Interviewer: What is the target, and where does the binder sit?

Designer: It is a DUF6578 domain-containing protein from Curtobacterium. The site spans helices, strands and loops, mixing aromatic and charged side chains.

Interviewer: The target sequence is: MAEADDLMKVWVPRWYLEDAGLEFAKGQNVSWLVLPANAEWYKDMLGADAPTWEIDSVASDSSKMVPISGAIGDIWAIAPKFSENPVRSAVDRWPSGASAQRLDDTSNIQNLDISIHVTGFVVEVEIDS

Our first template, an 89-residue minibinder, is: SSENARYLAKALIRRLRVLAKGNEELEKELAELIKEYEDDEEELVKALVKLMKKIIEKKRKSKDNEEAKHEADEFSWELEKHLKRYEEQ

Predicted complex (target, then binder):
């Protein structure tokens, strides 16, 4: 059964997970504050799998902030592939692809092949109601 | 507005504190900037952006340190996202 219209894809930065002491696993219930993601920020990296939401890692005071509650589905650890764009300067590197590995529990990040290059996670949250 | 500058300064300070963990010199530099500009949030934002760009450039120049170069790309990408959000209001 597809429940796609109740499924949110949420970007969680790795640095934020460490700083906030955030721990989660597939099947766990969470209560998060999220903001709409700028699709252009993630699209070149992730294509159709791009998150449309991101966790509020800076304690935003935006009217667009949305409380969500639901169960964690798949967790995708993302290692972006940064490269120079010929139109951009050498210091303006951009993620035009990514390696991704599925993760069941954030305590297992060190076990991933791509561990040292993981920048963040696309976390599926199945929204209640 | 000054509300937007306060918000962006808060976001940049949080990110810089994470970057500065275990680096006493950087922790001290950050604390000095915060104290120096505590009454002028627009100037604080400018100082914080300058500090973050300095850190990014240092990591980019790291010889034979692929992890540091990757971090520079991450930080540059994230900084630009915050600046764009700030301009958006």
């Amino acid at each position: 059964m597809a429940e796609a219209d109740d499924l949110m894809k949420v970007w969680v930065p790795r640095w934020y997970l460490e700083d906030a002491g955030l721990e989660f696993a597939k099947g766990q219930n969470v209560s998060w504050l999220v903001l709409p993601a700028n699709a252009e920020w993630y699209k070149d990296m992730l294509g159709a799998d791009a998150p449309t939401w991101e966790i509020d890692s800076v304690a935003s005071d935006s009217s667009k902030m949305v409380p969500i509650s639901g169960a964690i589905g798949d967790i995708w650890a993302i290692a972006p592939k940064f490269s120079e764009n010929p139109v951009r300067s050498a210091v303006d590197r951009w993620p035009s692809g990514a390696s991704a590995q599925r993760l069941d529990d954030t305590s297992n990040i060190q076990n991933l092949d791509i561990s040292i290059h993981v920048t963040g996670f696309v976390v599926e949250v199945e929204i209640d109601s | 507005s000054s509300e937007n500058a306060r918000y962006l300064a808060k976001a940049l300070i949080r990110r810089l504190r994470v970057l500065a963990k275990g680096n006493e010199e950087l922790e001290k530099e950050l604390a000095e900037l915060i104290k120096e500009y505590e009454d002028d949030e627009e100037e604080l934002v400018k100082a914080l952006v300058k500090l973050m760009k300095k850190i990014i450039e240092k990591k980019r120049k790291s010889k034979d340190n692929e992890e540091a170069k990757h971090e520079a790309d991450e930080f540059s990408w994230e900084l630009e996202k915050h600046l764009k959000r700030y301009e958006e209001q």

How solid is the evidence?

Designer: Every structure and outcome here is predicted, not measured, and real binding may differ.

Interviewer: I'm worried E57R might wreck binding. Should I be?

Designer: No, predicted binding is about the same. Neither side chain at this spot in binder helix 3 keeps a target contact, which probably explains why reversing the charge is tolerated.

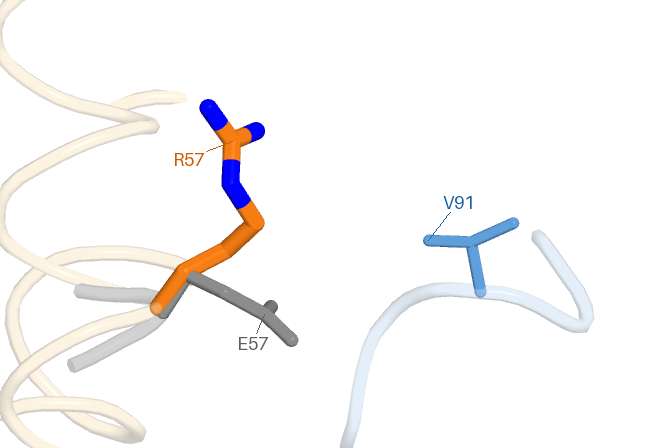
E57R near target V91, with the old side chain gray, the new one orange and target residues blue. Only one of the repeated predictions is pictured each time, with dashes for its possible hydrogen bonds; the discussion ignores those that don't recur across predictions.

Interviewer: Is binding diminished with Y7F?

Designer: No, it is predicted to hold steady. In helix 1, tyrosine rests against target V58 and S60, while phenylalanine keeps only S60. The hydroxyl seems dispensable here.

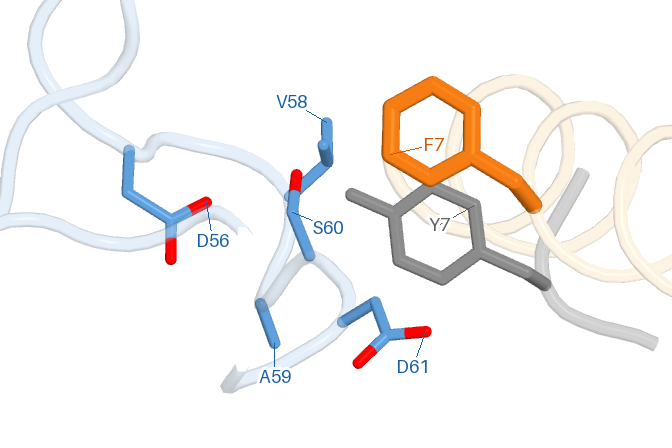
Y7F with target V58, S60 and D61.

Interviewer: Characterise the outcome of V18K with E74M.

Designer: Essentially unchanged predicted binding. In helix 1, K18 gives up valine's contact with target W15 but bonds to the backbone of E18 and D19. It also forms a salt bridge to D19, while binder R14 loses its own. In helix 4, M74 still touches target T119, without glutamate's hydrogen bond. Gains and losses may cancel.

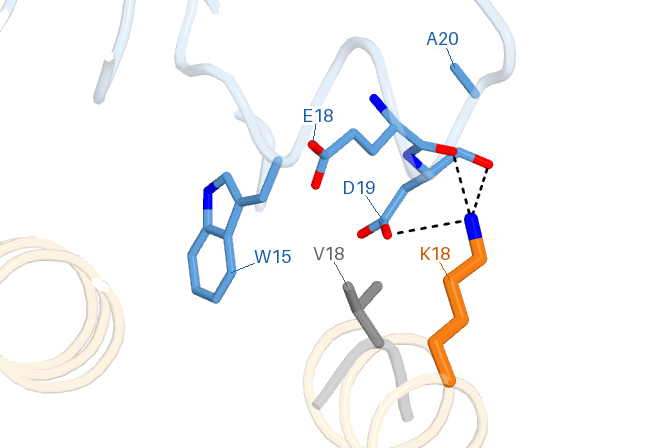
V18K with target W15, E18 and D19.

Interviewer: Does R85L weaken or strengthen the grip?

Designer: Neither, in the prediction. Leucine drops the salt bridge from helix 4 to target E54 and finds no lasting replacement. Binder K81 also pairs with E54, perhaps making R85 redundant.

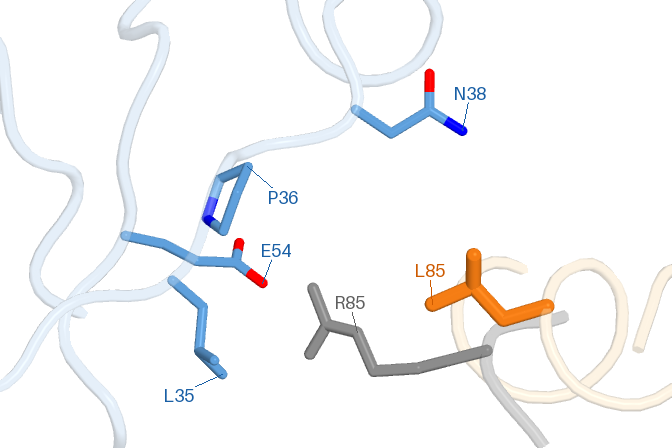
R85L with target L35, P36 and E54.

Interviewer: Does the D73V design hold on more tightly?

Designer: No, its predicted grip is far looser. Both residues lie against target F82 and R93 from helix 4, but only aspartate forms a salt bridge with R93. That charge pair looks important, and valine also suits helices poorly.

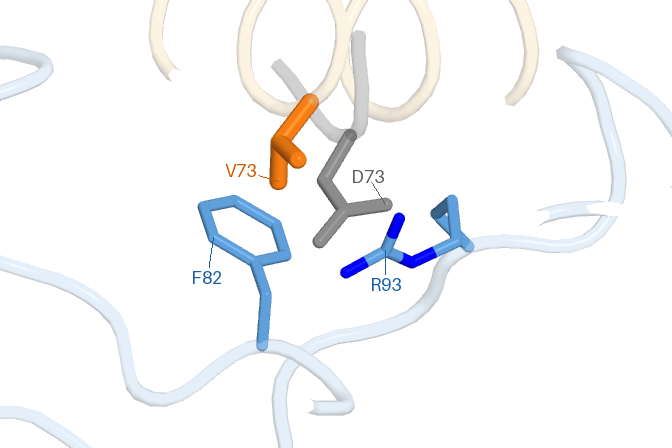
D73V with target F82 and R93.

Interviewer: Should I worry about S76W?

Designer: Yes, binding is predicted to worsen. Serine in helix 4 has no regular target partner, whereas tryptophan reaches V91. The added contact doesn't explain the decline, though the ring may be too bulky.

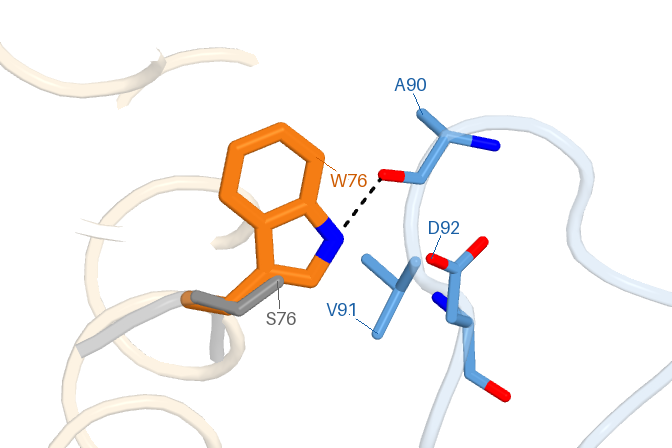
S76W with target A90, V91 and D92.

Interviewer: Does E74K diminish binding?

Designer: Yes, predicted binding falls. Lysine touches target T119 but loses the hydrogen bond, and a new bridge from binder R85 to target D56 doesn't compensate. The M74 design lost that bond too without suffering, so I suspect the positive charge.

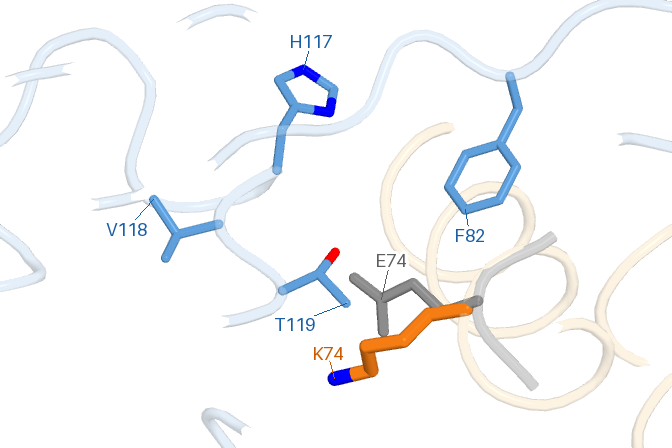
E74K with target F82, H117 and T119.

Interviewer: How would you describe R14K with E36K?

Designer: About level in predicted binding. In helix 1, K14 keeps target W15 and the hydrogen bond to S57's backbone, trading Y16 and the D19 salt bridge for packing on S57 and V58. That may be an even exchange. Position 36, in helix 2, stays out of contact.

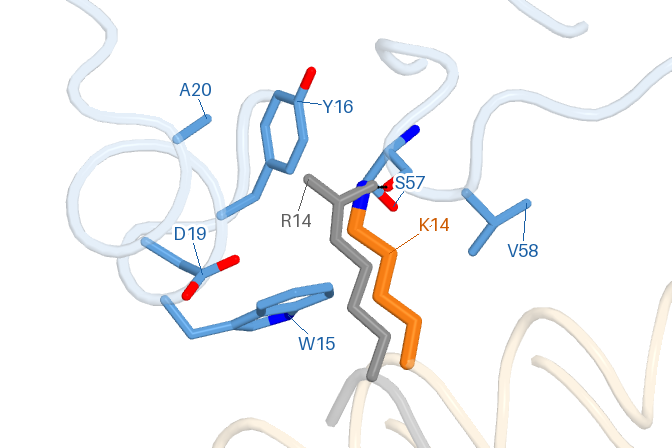
R14K with target W15, D19, S57 and V58.

Interviewer: Which way does V18I move the grip?

Designer: Hardly at all, by prediction. Isoleucine meets target W15 and D19 just as valine does, so its extra carbon apparently adds little.

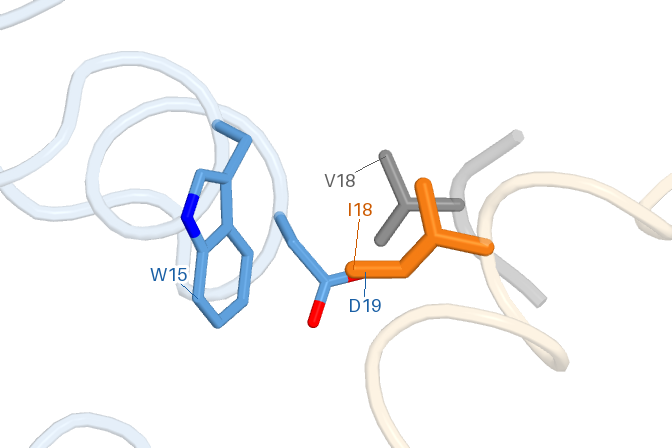
V18I with target W15 and D19.

Interviewer: Does E74A with W77M give a tighter hold?

Designer: No, the modelled hold is far weaker. W77, in helix 4, nestles among target W11, W41, Y42, M45, F82, W94 and P95. Methionine retains only W41, F82 and P95, and binder K81 loses its hydrogen bond to Y42. A74 also gives up the bond to target T119. I suspect the missing ring most, but the swaps aren't separated.

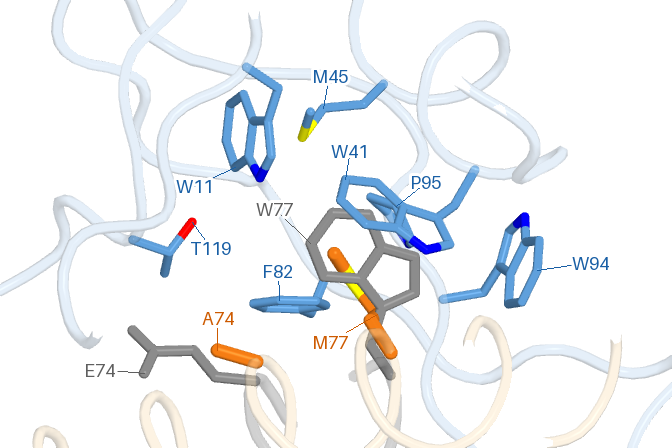
W77M and E74A with target W11, W41, F82, W94 and T119.

Interviewer: Could A11I with H70F wreck binding?

Designer: It should enhance it, according to the prediction, and this design becomes the template. In helix 1, isoleucine keeps alanine's contact with target V58 and also reaches W15. In helix 4, phenylalanine stays against target F82 and H117, shedding histidine's hydrogen bonds to H117's backbone and T119. Better nonpolar packing is plausible, though neither swap earns the credit alone.

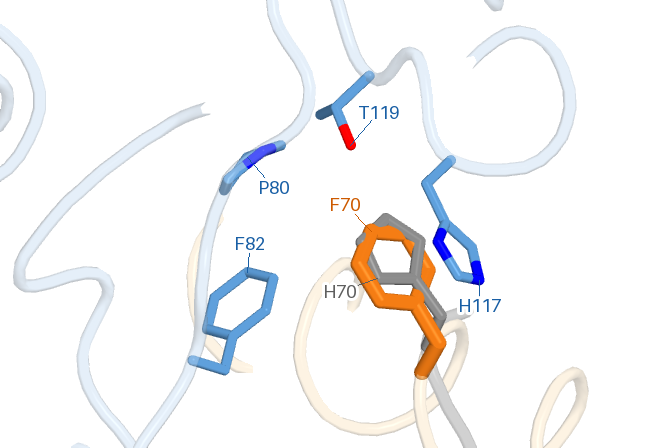
H70F with target P80, F82, H117 and T119.

Interviewer: Is binding reduced by F70Y with R85Q?

Designer: Yes, it is predicted to drop. Y70 adds hydrogen bonds to the backbone of target P80 and H117. Q85 only grazes target E54, losing arginine's salt bridge and its contacts in this template with L35 and P36. The earlier tolerance of R85L hints that the hydroxyl fits badly, but either swap could be responsible.

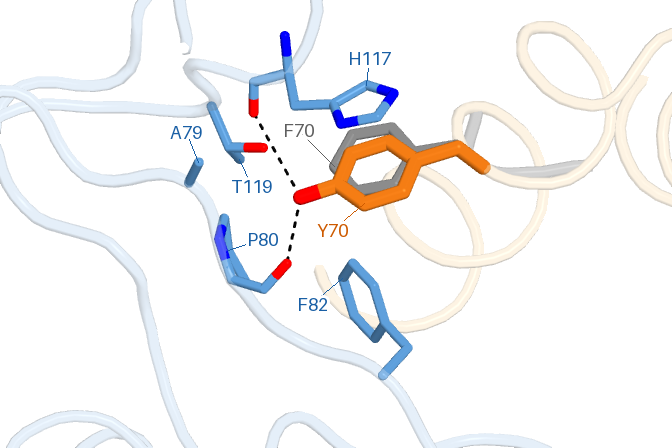
F70Y with target P80, F82 and H117.

Interviewer: What is the outcome of E38A?

Designer: Much the same predicted binding. This binder loop position has no lasting target contact with either residue, so its charge probably matters little.

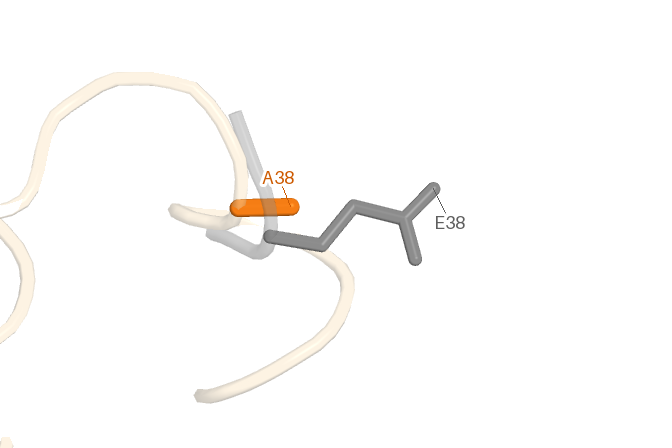
E38A, with no target residue close enough to draw.

Interviewer: Does R15M weaken the grip or strengthen it?

Designer: It strengthens the predicted grip, and joins I11 and F70 in the template. Both side chains lie against target W15 from helix 1, but uncharged methionine may cover the ring more comfortably. Binder R17 also gains a salt bridge to target D19, while binder K21 loses one to E18.

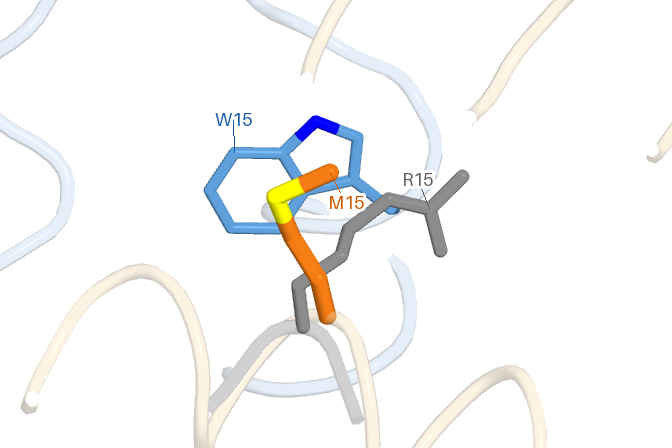
R15M with target W15.

Interviewer: Does R14G with K84H hold on more tightly?

Designer: Seemingly not; the computed grip stays similar. Glycine merely brushes target W15 and D19, losing arginine's salt bridge and its bond to S57. In helix 4, H84 rests on target W41 as lysine does. The contacts don't explain why losing so much costs so little.

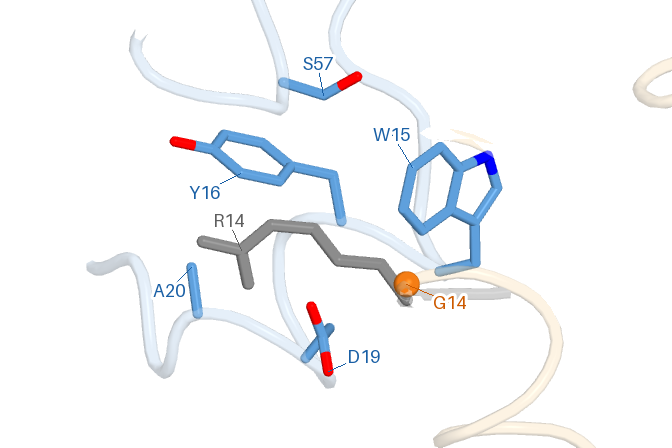
R14G with target W15, Y16, D19 and S57.

Interviewer: Should F70H with E71S worry me?

Designer: No, it seems to leave predicted binding alone. Histidine regains its hydrogen bonds to target H117 and T119, and packs on I116 in place of F82. Neighbouring position 71 has no steady contact either way. This hints that I11 drove the earlier gain, though the background now differs. The template keeps F70.

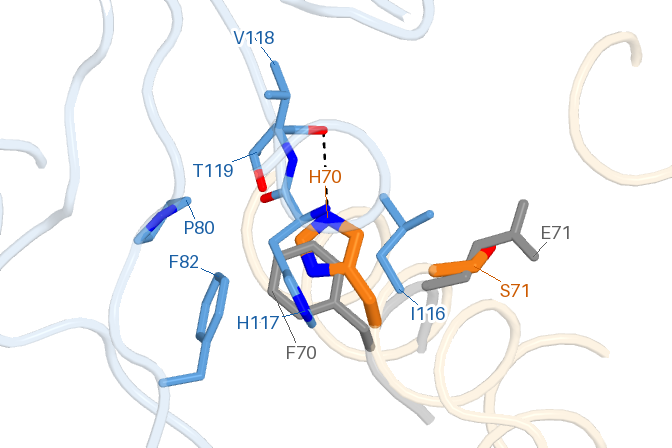
F70H and E71S with target F82, I116, H117 and T119.

Interviewer: Is binding diminished with M15K?

Designer: Yes, the predicted loss is large. Lysine still touches target W15, but binder I11 loses that ring and binder R17 loses its bridge to D19. Both arginine and lysine trail methionine here, suggesting that positive charge suits this spot poorly.

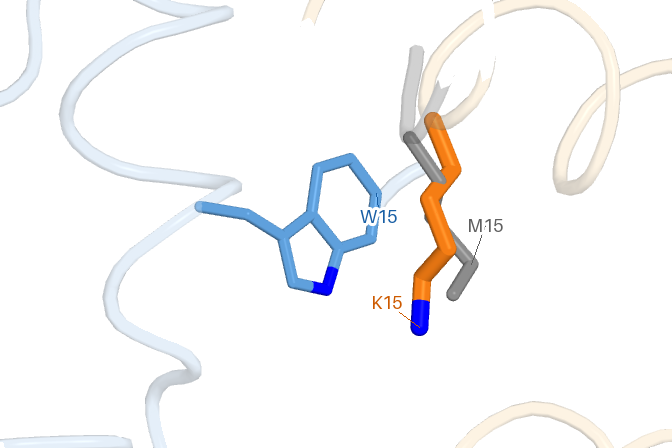
M15K with target W15.

Interviewer: Which design is best overall?

Designer: The template carrying A11I, R15M and H70F. Its predicted binding is far better than the start's, and its interface is modelled with confidence. Its sequence is: SSENARYLAKILIRMLRVLAKGNEELEKELAELIKEYEDDEEELVKALVKLMKKIIEKKRKSKDNEEAKFEADEFSWELEKHLKRYEEQ

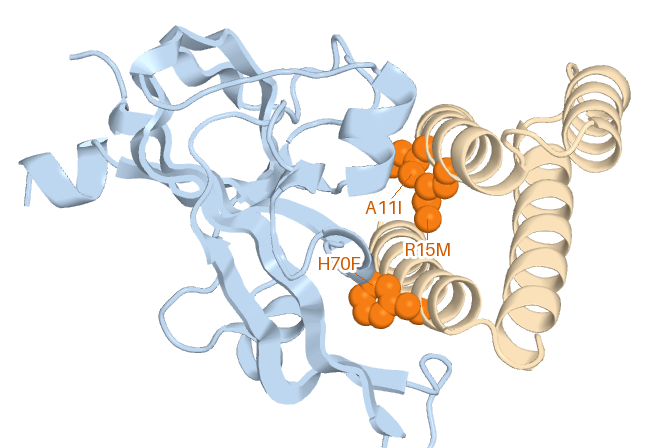
The final complex, with the target pale blue, the binder pale orange and side chains that differ from the start as orange spheres.

Interviewer: So what does this target want from a binder?

Designer: The predictions favor an interface carried by helices 1 and 4. On helix 4, they favor aspartate at 73 to pair with target R93, and probably tryptophan at 77 to fill the aromatic pocket. Position 70 accepts phenylalanine or histidine beside target H117. On helix 1, they favor methionine at 15 and probably isoleucine at 11, both against target W15. Binder positions 7, 14, 18 and 85 appear more forgiving.

They argue against valine at 73, tryptophan at 76, and positive charge at 15 or 74. Methionine at 77 and tyrosine at 70 are also suspect, although each appears only alongside another swap.